Refining a minibinder against a Spirochaetota J domain-containing protein

The target is a J domain-containing protein from Spirochaetota, or possibly one domain of it: MIDSDDRRRRYLLLFGLAGTFGPDELQAAYRTLAKLNHPDVATDTGAGMRMVIINEGYRFLREILEGAQAPVPAETPEDPYYDRYRRAFKIMSAAFDDYFGEGGRKGLVGELETLRGRLREAKAQFAVLVDDMEYNPYVDDAIDRIASINKWLQ

The starting binder is: MSRKEKLIKEMLEDIAEVLERQIKFFEKLVKKILKNDKELSEEEKIEEIIMKLAQFLPNLLHKIKRIIKYYLKEMQ

Folding the sequences together gives this model.
């Protein structure tokens, strides 16, 4: 059983969000996670278990924004491991935004290798967290992100 | 190849990737300890390697377990 504070922390981590986040950040993270779990040529048709969790997390985090259920502190804890996780996540988000384009047509077929190059960059940053001898609490999520990225690199 | 067979292959490839990186990292760590004549006696080198191995193995196994867990969920 997971209590509500643990659920909040886990969903923020899943979406790569700080404790203070806006609706645009949430939407961008959701699009990134959706693309990570449904790659172009190897996409599972239909909702997988991971998309169920992503949709649940999106609903939960939207409830925070709309209901203001828990105020989030303005100060940012110094956590260099989480900062690296978020930077890697943002590389993924930017790569997908550039490839798929907001409101326009998708990039051309030749642009897939550009996307893959940027995903390899994000993967390398997640891998720093995974390969560290020192424990950090983001290893499991970084592994999950890498596994999802690898499906795009096939 | 079936969908499950493809996922098992992907899982094994991801595990192999982590193993290769981590084993090479640990080999470099051991070589660095063995070359540290300035700060470590031969006995201290052995002790340091044993301590690092005791940390390395459970961490590596945890990472492999996480990859398996990810792919088991994909297969559901």
């Amino acid at each position: 059983m997971i209590d509500s504070d643990d659920r909040r922390r886990r969903y923020l981590l899943l979406f790569g969000l700080a404790g203070t986040f806006g609706p645009d950040e949430l939407q961008a993270a959701y699009r990134t996670l959706a693309k990570l779990n449904h790659p172009d040529v190897a996409t599972d048709t239909g909702a997988g278990m991971r998309m169920v969790i992503i949709n649940e997390g999106y609903r939960f985090l939207r409830e925070i924004l709309e209901g203001a259920q828990a105020p989030v502190p303005a100060e940012t804890p110094e956590d260099p491991y989480y900062d690296r996780y978020r930077r890697a996540f943002k590389i993924m988000s930017a790569a997908f935004d550039d490839y798929f384009g907001e409101g326009g047509r998708k990039g051309l077929v030749g642009e897939l290798e550009t996307l893959r190059g940027r995903l390899r960059e994000a993967k390398a940053q997640f891998a720093v967290l995974v390969d560290d001898m020192e424990y950090n609490p983001y290893v499991d999520d970084a592994i999950d992100r890498i596994a999802s990225i690898n499906k795009w690199l096939q | 190849m079936s969908r499950k067979e493809k996922l098992i292959k992907e899982m094994l490839e991801d595990i192999a990737e982590v193993l290769e990186r981590q084993i090479k990292f640990f080999e470099k760590l051991v070589k660095k300890i063995l070359k540290n004549d300035k700060e470590l006696s031969e006995e201290e080198k052995i002790e340091e390697i044993i301590m690092k191995l005791a940390q390395f193995l459970p961490n590596l196994l945890h990472k492999i377990k996480r990859i398996i867990k990810y792919y088991l969920k994909e297969m559901q």

All structures and binding outcomes here come from computation, and none has been measured.

Introduced into the starting binder, p.Phe25Trp + p.Arg66Trp + p.Gln76Met produces a large predicted loss in binding. Before the replacements, Phe25 in the binder's first helix rests on target Met133, Arg66 in its second helix forms salt bridges with target Asp140 and Asp144, and its terminal Gln76 only grazes the target. Tryptophan adds bulk and cannot pair charges, but the variant has no reliable placement, so the cause is uncertain.

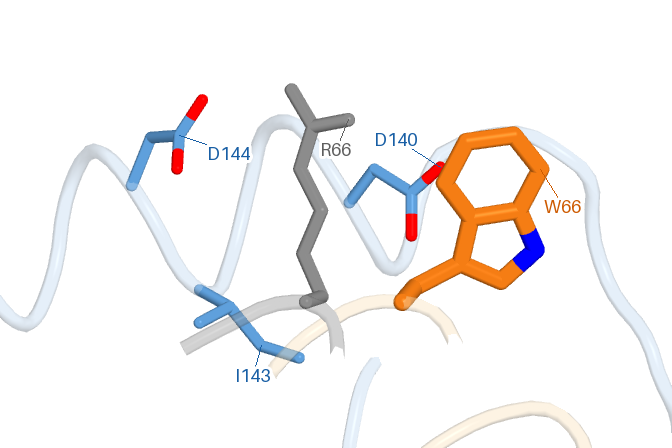
The p.Arg66Trp replacement beside target Asp140, Ile143 and Asp144, with the old side chain gray, the new one orange and target residues blue. Each close-up shows one of several predicted models, with close polar atoms joined by dashes; the text goes by what most predictions agree on, which may be fewer bonds.

The p.Glu17Arg + p.Gln76Asn change seems, in the model, to hurt badly. Binder Glu17, in the first helix, normally pairs with target Lys123. Arginine would turn that attraction into repulsion, a plausible cause, although there is no trustworthy complex to inspect and the terminal residue changes too.

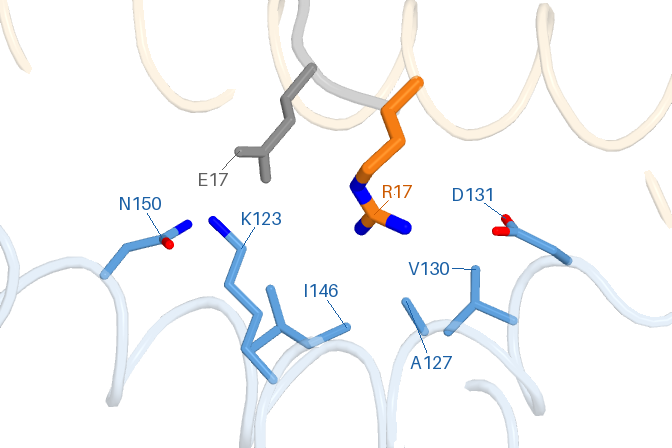
The p.Glu17Arg replacement near target Lys123, Ala127 and Asp131.

Adding p.Asp14Gly + p.Phe56Tyr + p.Glu74Lys should make predicted binding much weaker. In the starting binder, Asp14 hydrogen-bonds to target Asn150, Phe56 lies against target Met133, and Glu74 sits near the like-charged target Asp44. Lysine might relieve that repulsion, but glycine tends to destabilize helices and tyrosine adds a polar group to a greasy contact. No dependable pose emerges to separate these effects.

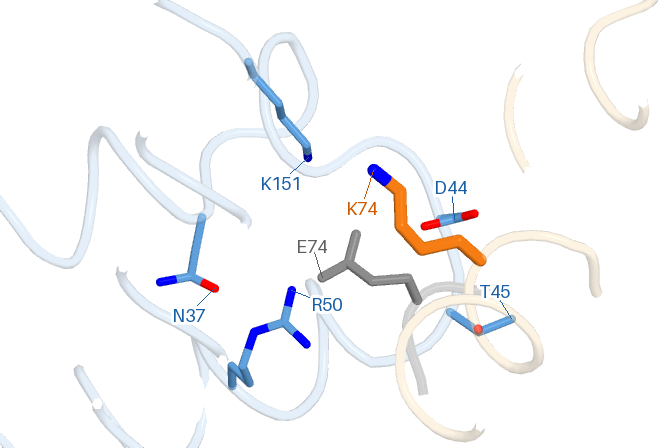
The p.Glu74Lys replacement near target Asp44, Arg50 and Lys151.

For p.Arg3Lys + p.Lys63Arg, the computed result is a large loss relative to the starting design. Binder Arg3 forms a salt bridge with target Asp44, while binder Lys63, in the second helix, lies across target Val130 and Ile143 and hydrogen-bonds to the Val130 backbone. The model cannot settle on a complex. Both replacements keep their charge, suggesting that shape matters at one or both sites.

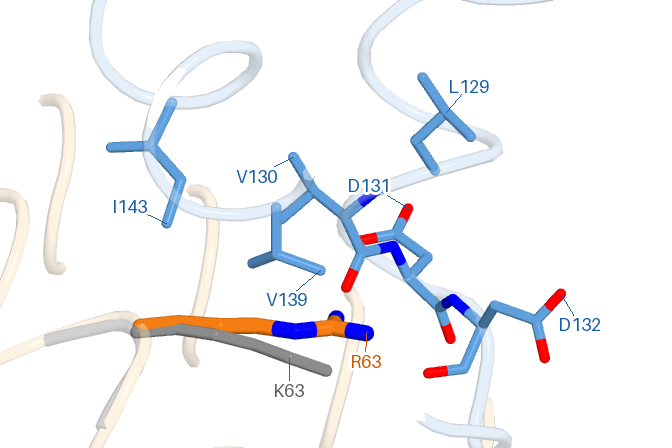
The p.Lys63Arg replacement, laid onto the earlier pose, near target Val130, Val139 and Ile143.

The p.Gln22Glu + p.Tyr70Phe variant is predicted to engage the target far less strongly than the starting design, and its position is unresolved. Binder Gln22 hydrogen-bonds to target Asp131, which glutamate would probably repel. Binder Tyr70, late in the second helix, nestles among target Arg50, Asp144, Ala147 and Lys151 and hydrogen-bonds to Ser148. Phenylalanine keeps the ring but lacks the hydroxyl. Either change could be costly.

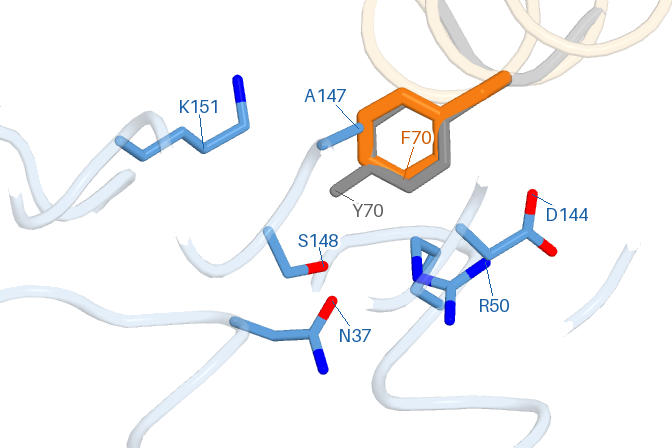
The p.Tyr70Phe replacement, laid onto the earlier pose, near target Asp144, Ala147, Ser148 and Lys151.

Introducing p.Glu17Asp + p.Gln22Ala + p.Tyr70Arg produces a steep drop in predicted binding, again without a credible pose. The shorter aspartate may struggle to reach target Lys123, alanine has no side-chain bonds to offer target Asp131, and arginine trades a ring for a positive charge near target Arg50. All remain possibilities, and the starting binder is still the best design so far.

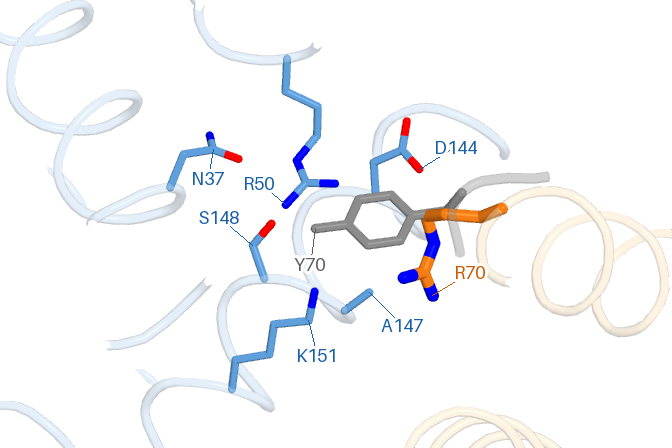
The p.Tyr70Arg replacement near target Arg50, Asp144 and Lys151.

The p.Asp14Phe + p.Phe25Gln change seems to help predicted binding. Binder position 14, in the first helix, gives up its hydrogen bond to target Asn150 and now packs against target Ile143, Ile146 and Ala147, a nonpolar patch well suited to an aromatic ring. Binder Gln25 keeps contact with target Met133 and also touches Asp131. Elsewhere, binder Lys63 reaches target Val139, Tyr70 bonds to target Lys151 and Tyr71 meets target Ala147, while some polar links disappear, including the salt bridge from binder Glu10 to target Lys151. Covering the patch is a likely benefit, but neither replacement is tested alone. Both are carried forward.

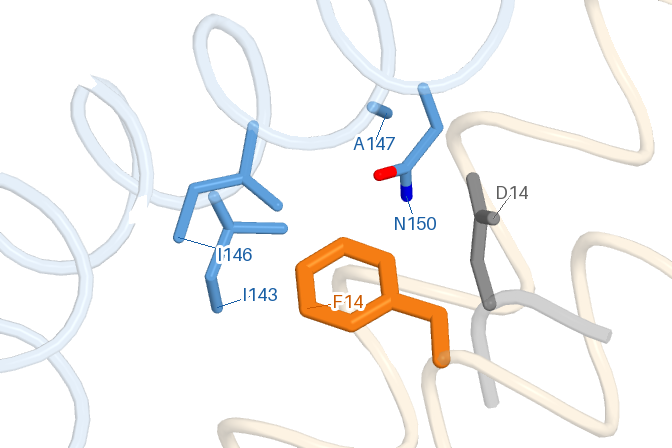
The p.Asp14Phe replacement beside target Ile143, Ile146, Ala147 and Asn150.

Adding p.Phe14Pro + p.Arg66Ser + p.Tyr70Arg to this design is expected to weaken binding greatly. Binder Pro14, a poor fit for a helix, makes no lasting contact with the target. Binder Ser66 hydrogen-bonds to target Asp140, but the arginine's salt bridges and packing are gone. Binder Arg70 pairs with target Asp144 yet sits close to the positive target Arg50. Its new salt bridge apparently cannot offset the combined damage.

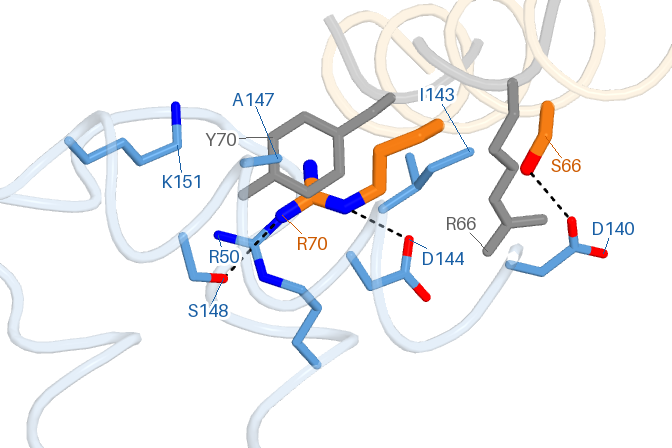
The p.Tyr70Arg and p.Arg66Ser replacements near target Arg50, Asp140, Ile143 and Asp144.

For p.Phe14Lys + p.Tyr70Phe, modelled binding falls far below that of the best design so far. Lysine would bring a charge to the target's nonpolar patch, and phenylalanine cannot make the hydroxyl bonds that binder Tyr70 offers target Ser148 and Lys151. With no convincing complex, the blame cannot be divided.

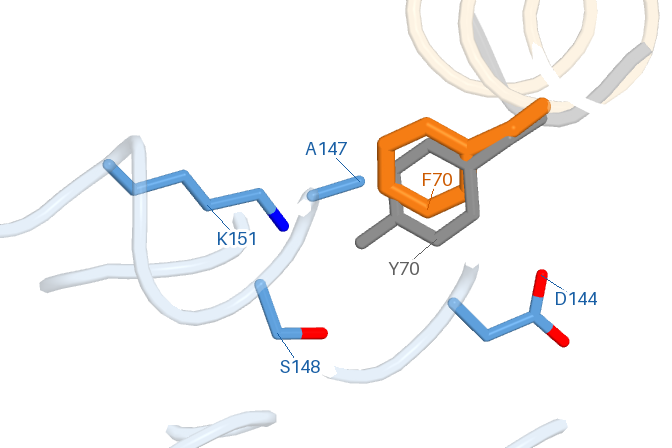
The p.Tyr70Phe replacement, laid onto the earlier pose, beside target Ala147, Ser148 and Lys151.

The p.Ile50Glu + p.Met51Lys + p.Lys73Glu variant is predicted to engage the target more strongly than the best design so far. Near the end of the binder's second helix, Lys73 only brushes target Asp44, whereas Glu73 forms a salt bridge with target Arg50. The backbone of binder Tyr70 also gains a hydrogen bond to that arginine. Binder positions 50 and 51 make no sustained target contact before or after, so contacts cannot reveal their contribution. The new charge pair may explain the gain, and all three replacements are kept.

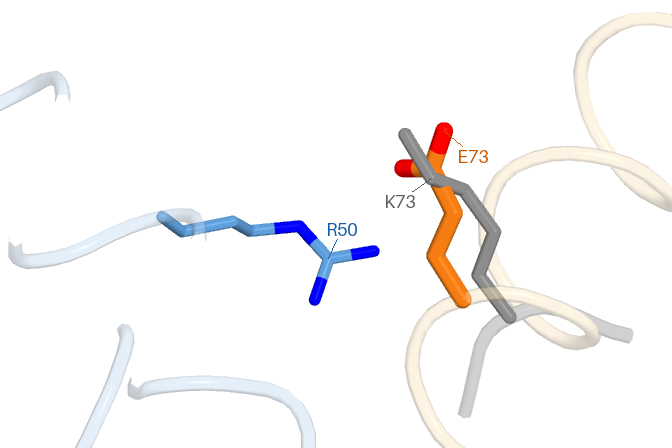
The p.Lys73Glu replacement beside target Arg50.

Introduced into the best design so far, p.Phe26Met + p.Lys63Ile + p.Tyr70Asp produces a large computed loss. Binder Met26 makes fuller contact with target Met133 than the phenylalanine does. Binder Ile63 still packs on target Val130, Val139 and Ile143 but loses the hydrogen bond to the Val130 backbone. Binder Asp70 forfeits the tyrosine's whole network and faces the like-charged target Asp144, and binder Glu73 loses its salt bridge. Position 70 is the leading suspect, though it does not change alone.

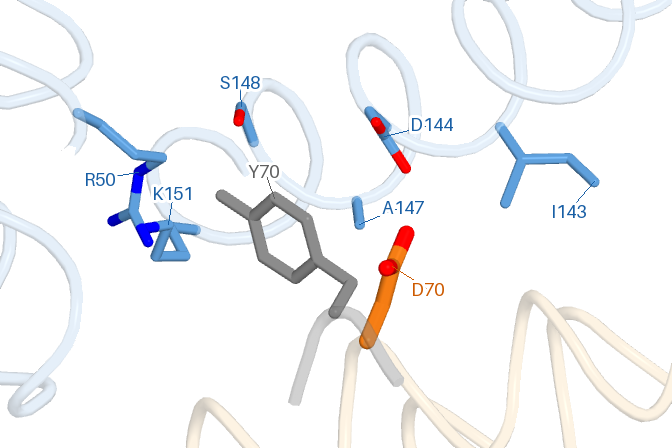
The p.Tyr70Asp replacement near target Arg50, Asp144, Ser148 and Lys151.

The p.Glu10Ser + p.Arg66Tyr + p.Glu73Tyr change seems to do little to predicted binding and is not kept. Binder Ser10 largely withdraws from target Gln154. Binder Tyr66 preserves packing on target Asp140 and Ile143 and hydrogen-bonds to Asp144, while binder Tyr73 lies against target Met49 and Arg50. Both tyrosines replace salt bridges, suggesting that packing and hydrogen bonding can stand in for those charge pairs.

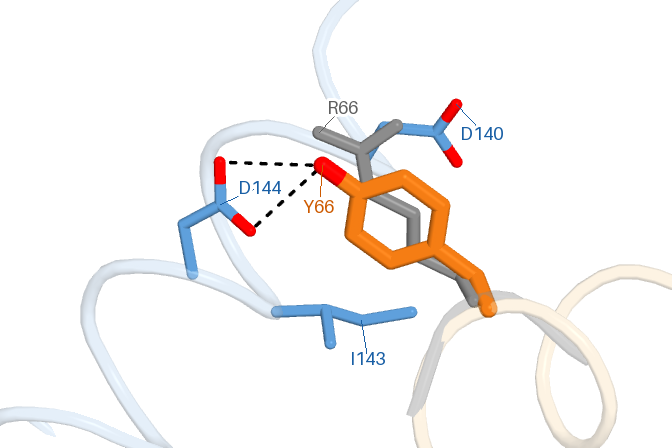
The p.Arg66Tyr replacement beside target Asp140, Ile143 and Asp144.

Adding p.Glu10Asp + p.Glu73Pro + p.Glu74Asp should leave predicted binding about the same. Binder Asp10 hydrogen-bonds to target Gln154 where glutamate simply rests on it. Binder Pro73 loses the salt bridge to target Arg50 and only skims Thr45 and Gly46. Binder Glu74, which in the best design so far pairs with target Arg50 and Lys151, loses steady contact as aspartate. New hydrogen bonds from binder Lys6 to target Gln154 and binder Tyr70 to target Arg50 may compensate, but the tie cautions against crediting Glu73 alone for the earlier gain. None of these replacements is retained.

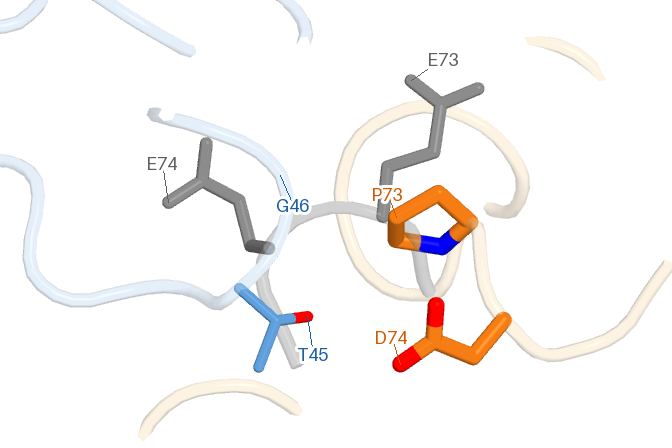
The p.Glu74Asp and p.Glu73Pro replacements with target Thr45 and Gly46, the old binder laid onto the new pose.

For p.Phe14Tyr + p.Arg21Gln + p.His62Arg, the predicted result is a loss relative to the best design so far. Binder Tyr14 touches target Ile146 but no longer Ile143 or Ala147, perhaps because its hydroxyl suits the patch poorly. Binder Gln21 still meets target Asp131, without the arginine's salt bridge. Binder Arg62 turns a hydrogen bond with target Asp140 into a salt bridge, but binder Arg66 loses its own to that residue, so the charge pair merely changes hands.

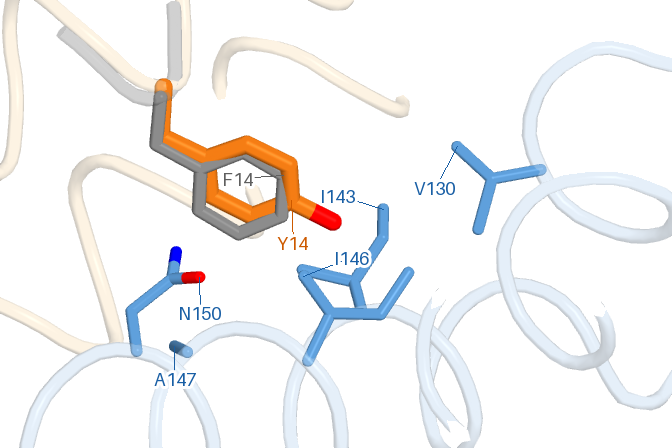
The p.Phe14Tyr replacement beside target Ile143, Ile146 and Ala147.

The p.Glu10Ile + p.Gln22Met variant is modelled to engage the target about as strongly as the best design so far, which stays in place. Binder Ile10 packs on target Asn150 as well as Gln154. Binder Met22 stays against target Asp131 but drops the hydrogen bond to its backbone. Binder Gln25 takes up such a bond, which may balance the loss.

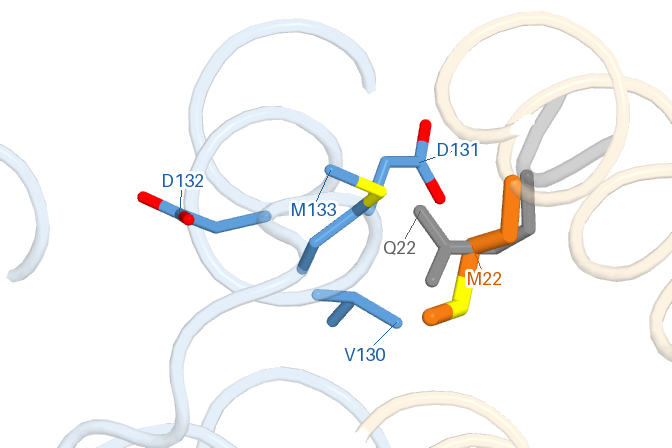
The p.Gln22Met replacement near target Asp131, Asp132 and Met133.

Introducing p.Gln25Lys + p.Tyr71Phe produces no net change in predicted binding, and neither replacement is adopted. Binder Lys25 touches target Met133 as well as Asp131 but forms no salt bridge. Binder Phe71 rests on target Ala147 just as the tyrosine does, suggesting that the ring suffices there. Elsewhere, target Lys151 trades a hydrogen bond from binder Tyr70 for a salt bridge with binder Glu10.

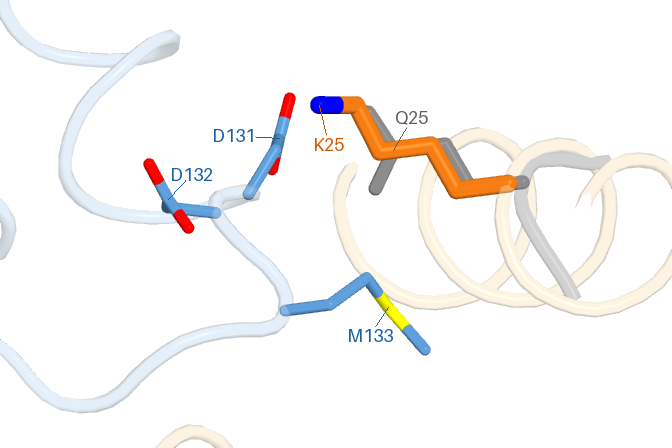
The p.Gln25Lys replacement near target Asp131, Asp132 and Met133.

The best design overall carries p.Asp14Phe + p.Phe25Gln + p.Ile50Glu + p.Met51Lys + p.Lys73Glu. It is predicted to bind far better than the starting binder, with a confidently modelled interface. Its sequence is: MSRKEKLIKEMLEFIAEVLERQIKQFEKLVKKILKNDKELSEEEKIEEIEKKLAQFLPNLLHKIKRIIKYYLEEMQ

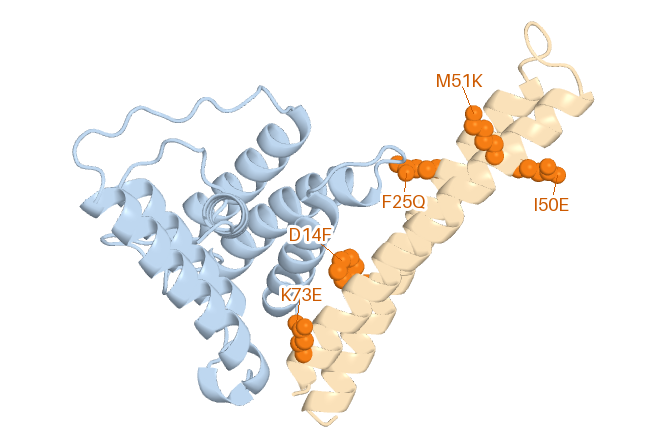
The final complex, with the target pale blue, the binder pale orange and side chains that differ from the start as orange spheres.

Against this target, the predictions favor a nonpolar core bordered by matched charges. At binder position 14 they favor phenylalanine, covering target Ile143, Ile146 and Ala147. At binder position 70 they favor tyrosine, whose ring packs while its hydroxyl reaches target Ser148. Binder Lys63 combines a long nonpolar stem with a bond to the backbone of target Val130, and binder position 66 suits a large side chain able to bond to target Asp144, either arginine or tyrosine. Around the edge, the favored design sets Glu17 against target Lys123, Arg21 against target Asp131 and Arg3 against target Asp44, with Phe56 on target Met133.

Binder positions 10, 25, 71, 73 and 74 look more forgiving, and position 22 accepts methionine as well as glutamine. The predictions discourage glycine, proline or a charge at binder position 14, replacing Glu17, Lys63 or Tyr70, and placing like charges face to face. Because every step changes several residues, these preferences are inferences from combinations.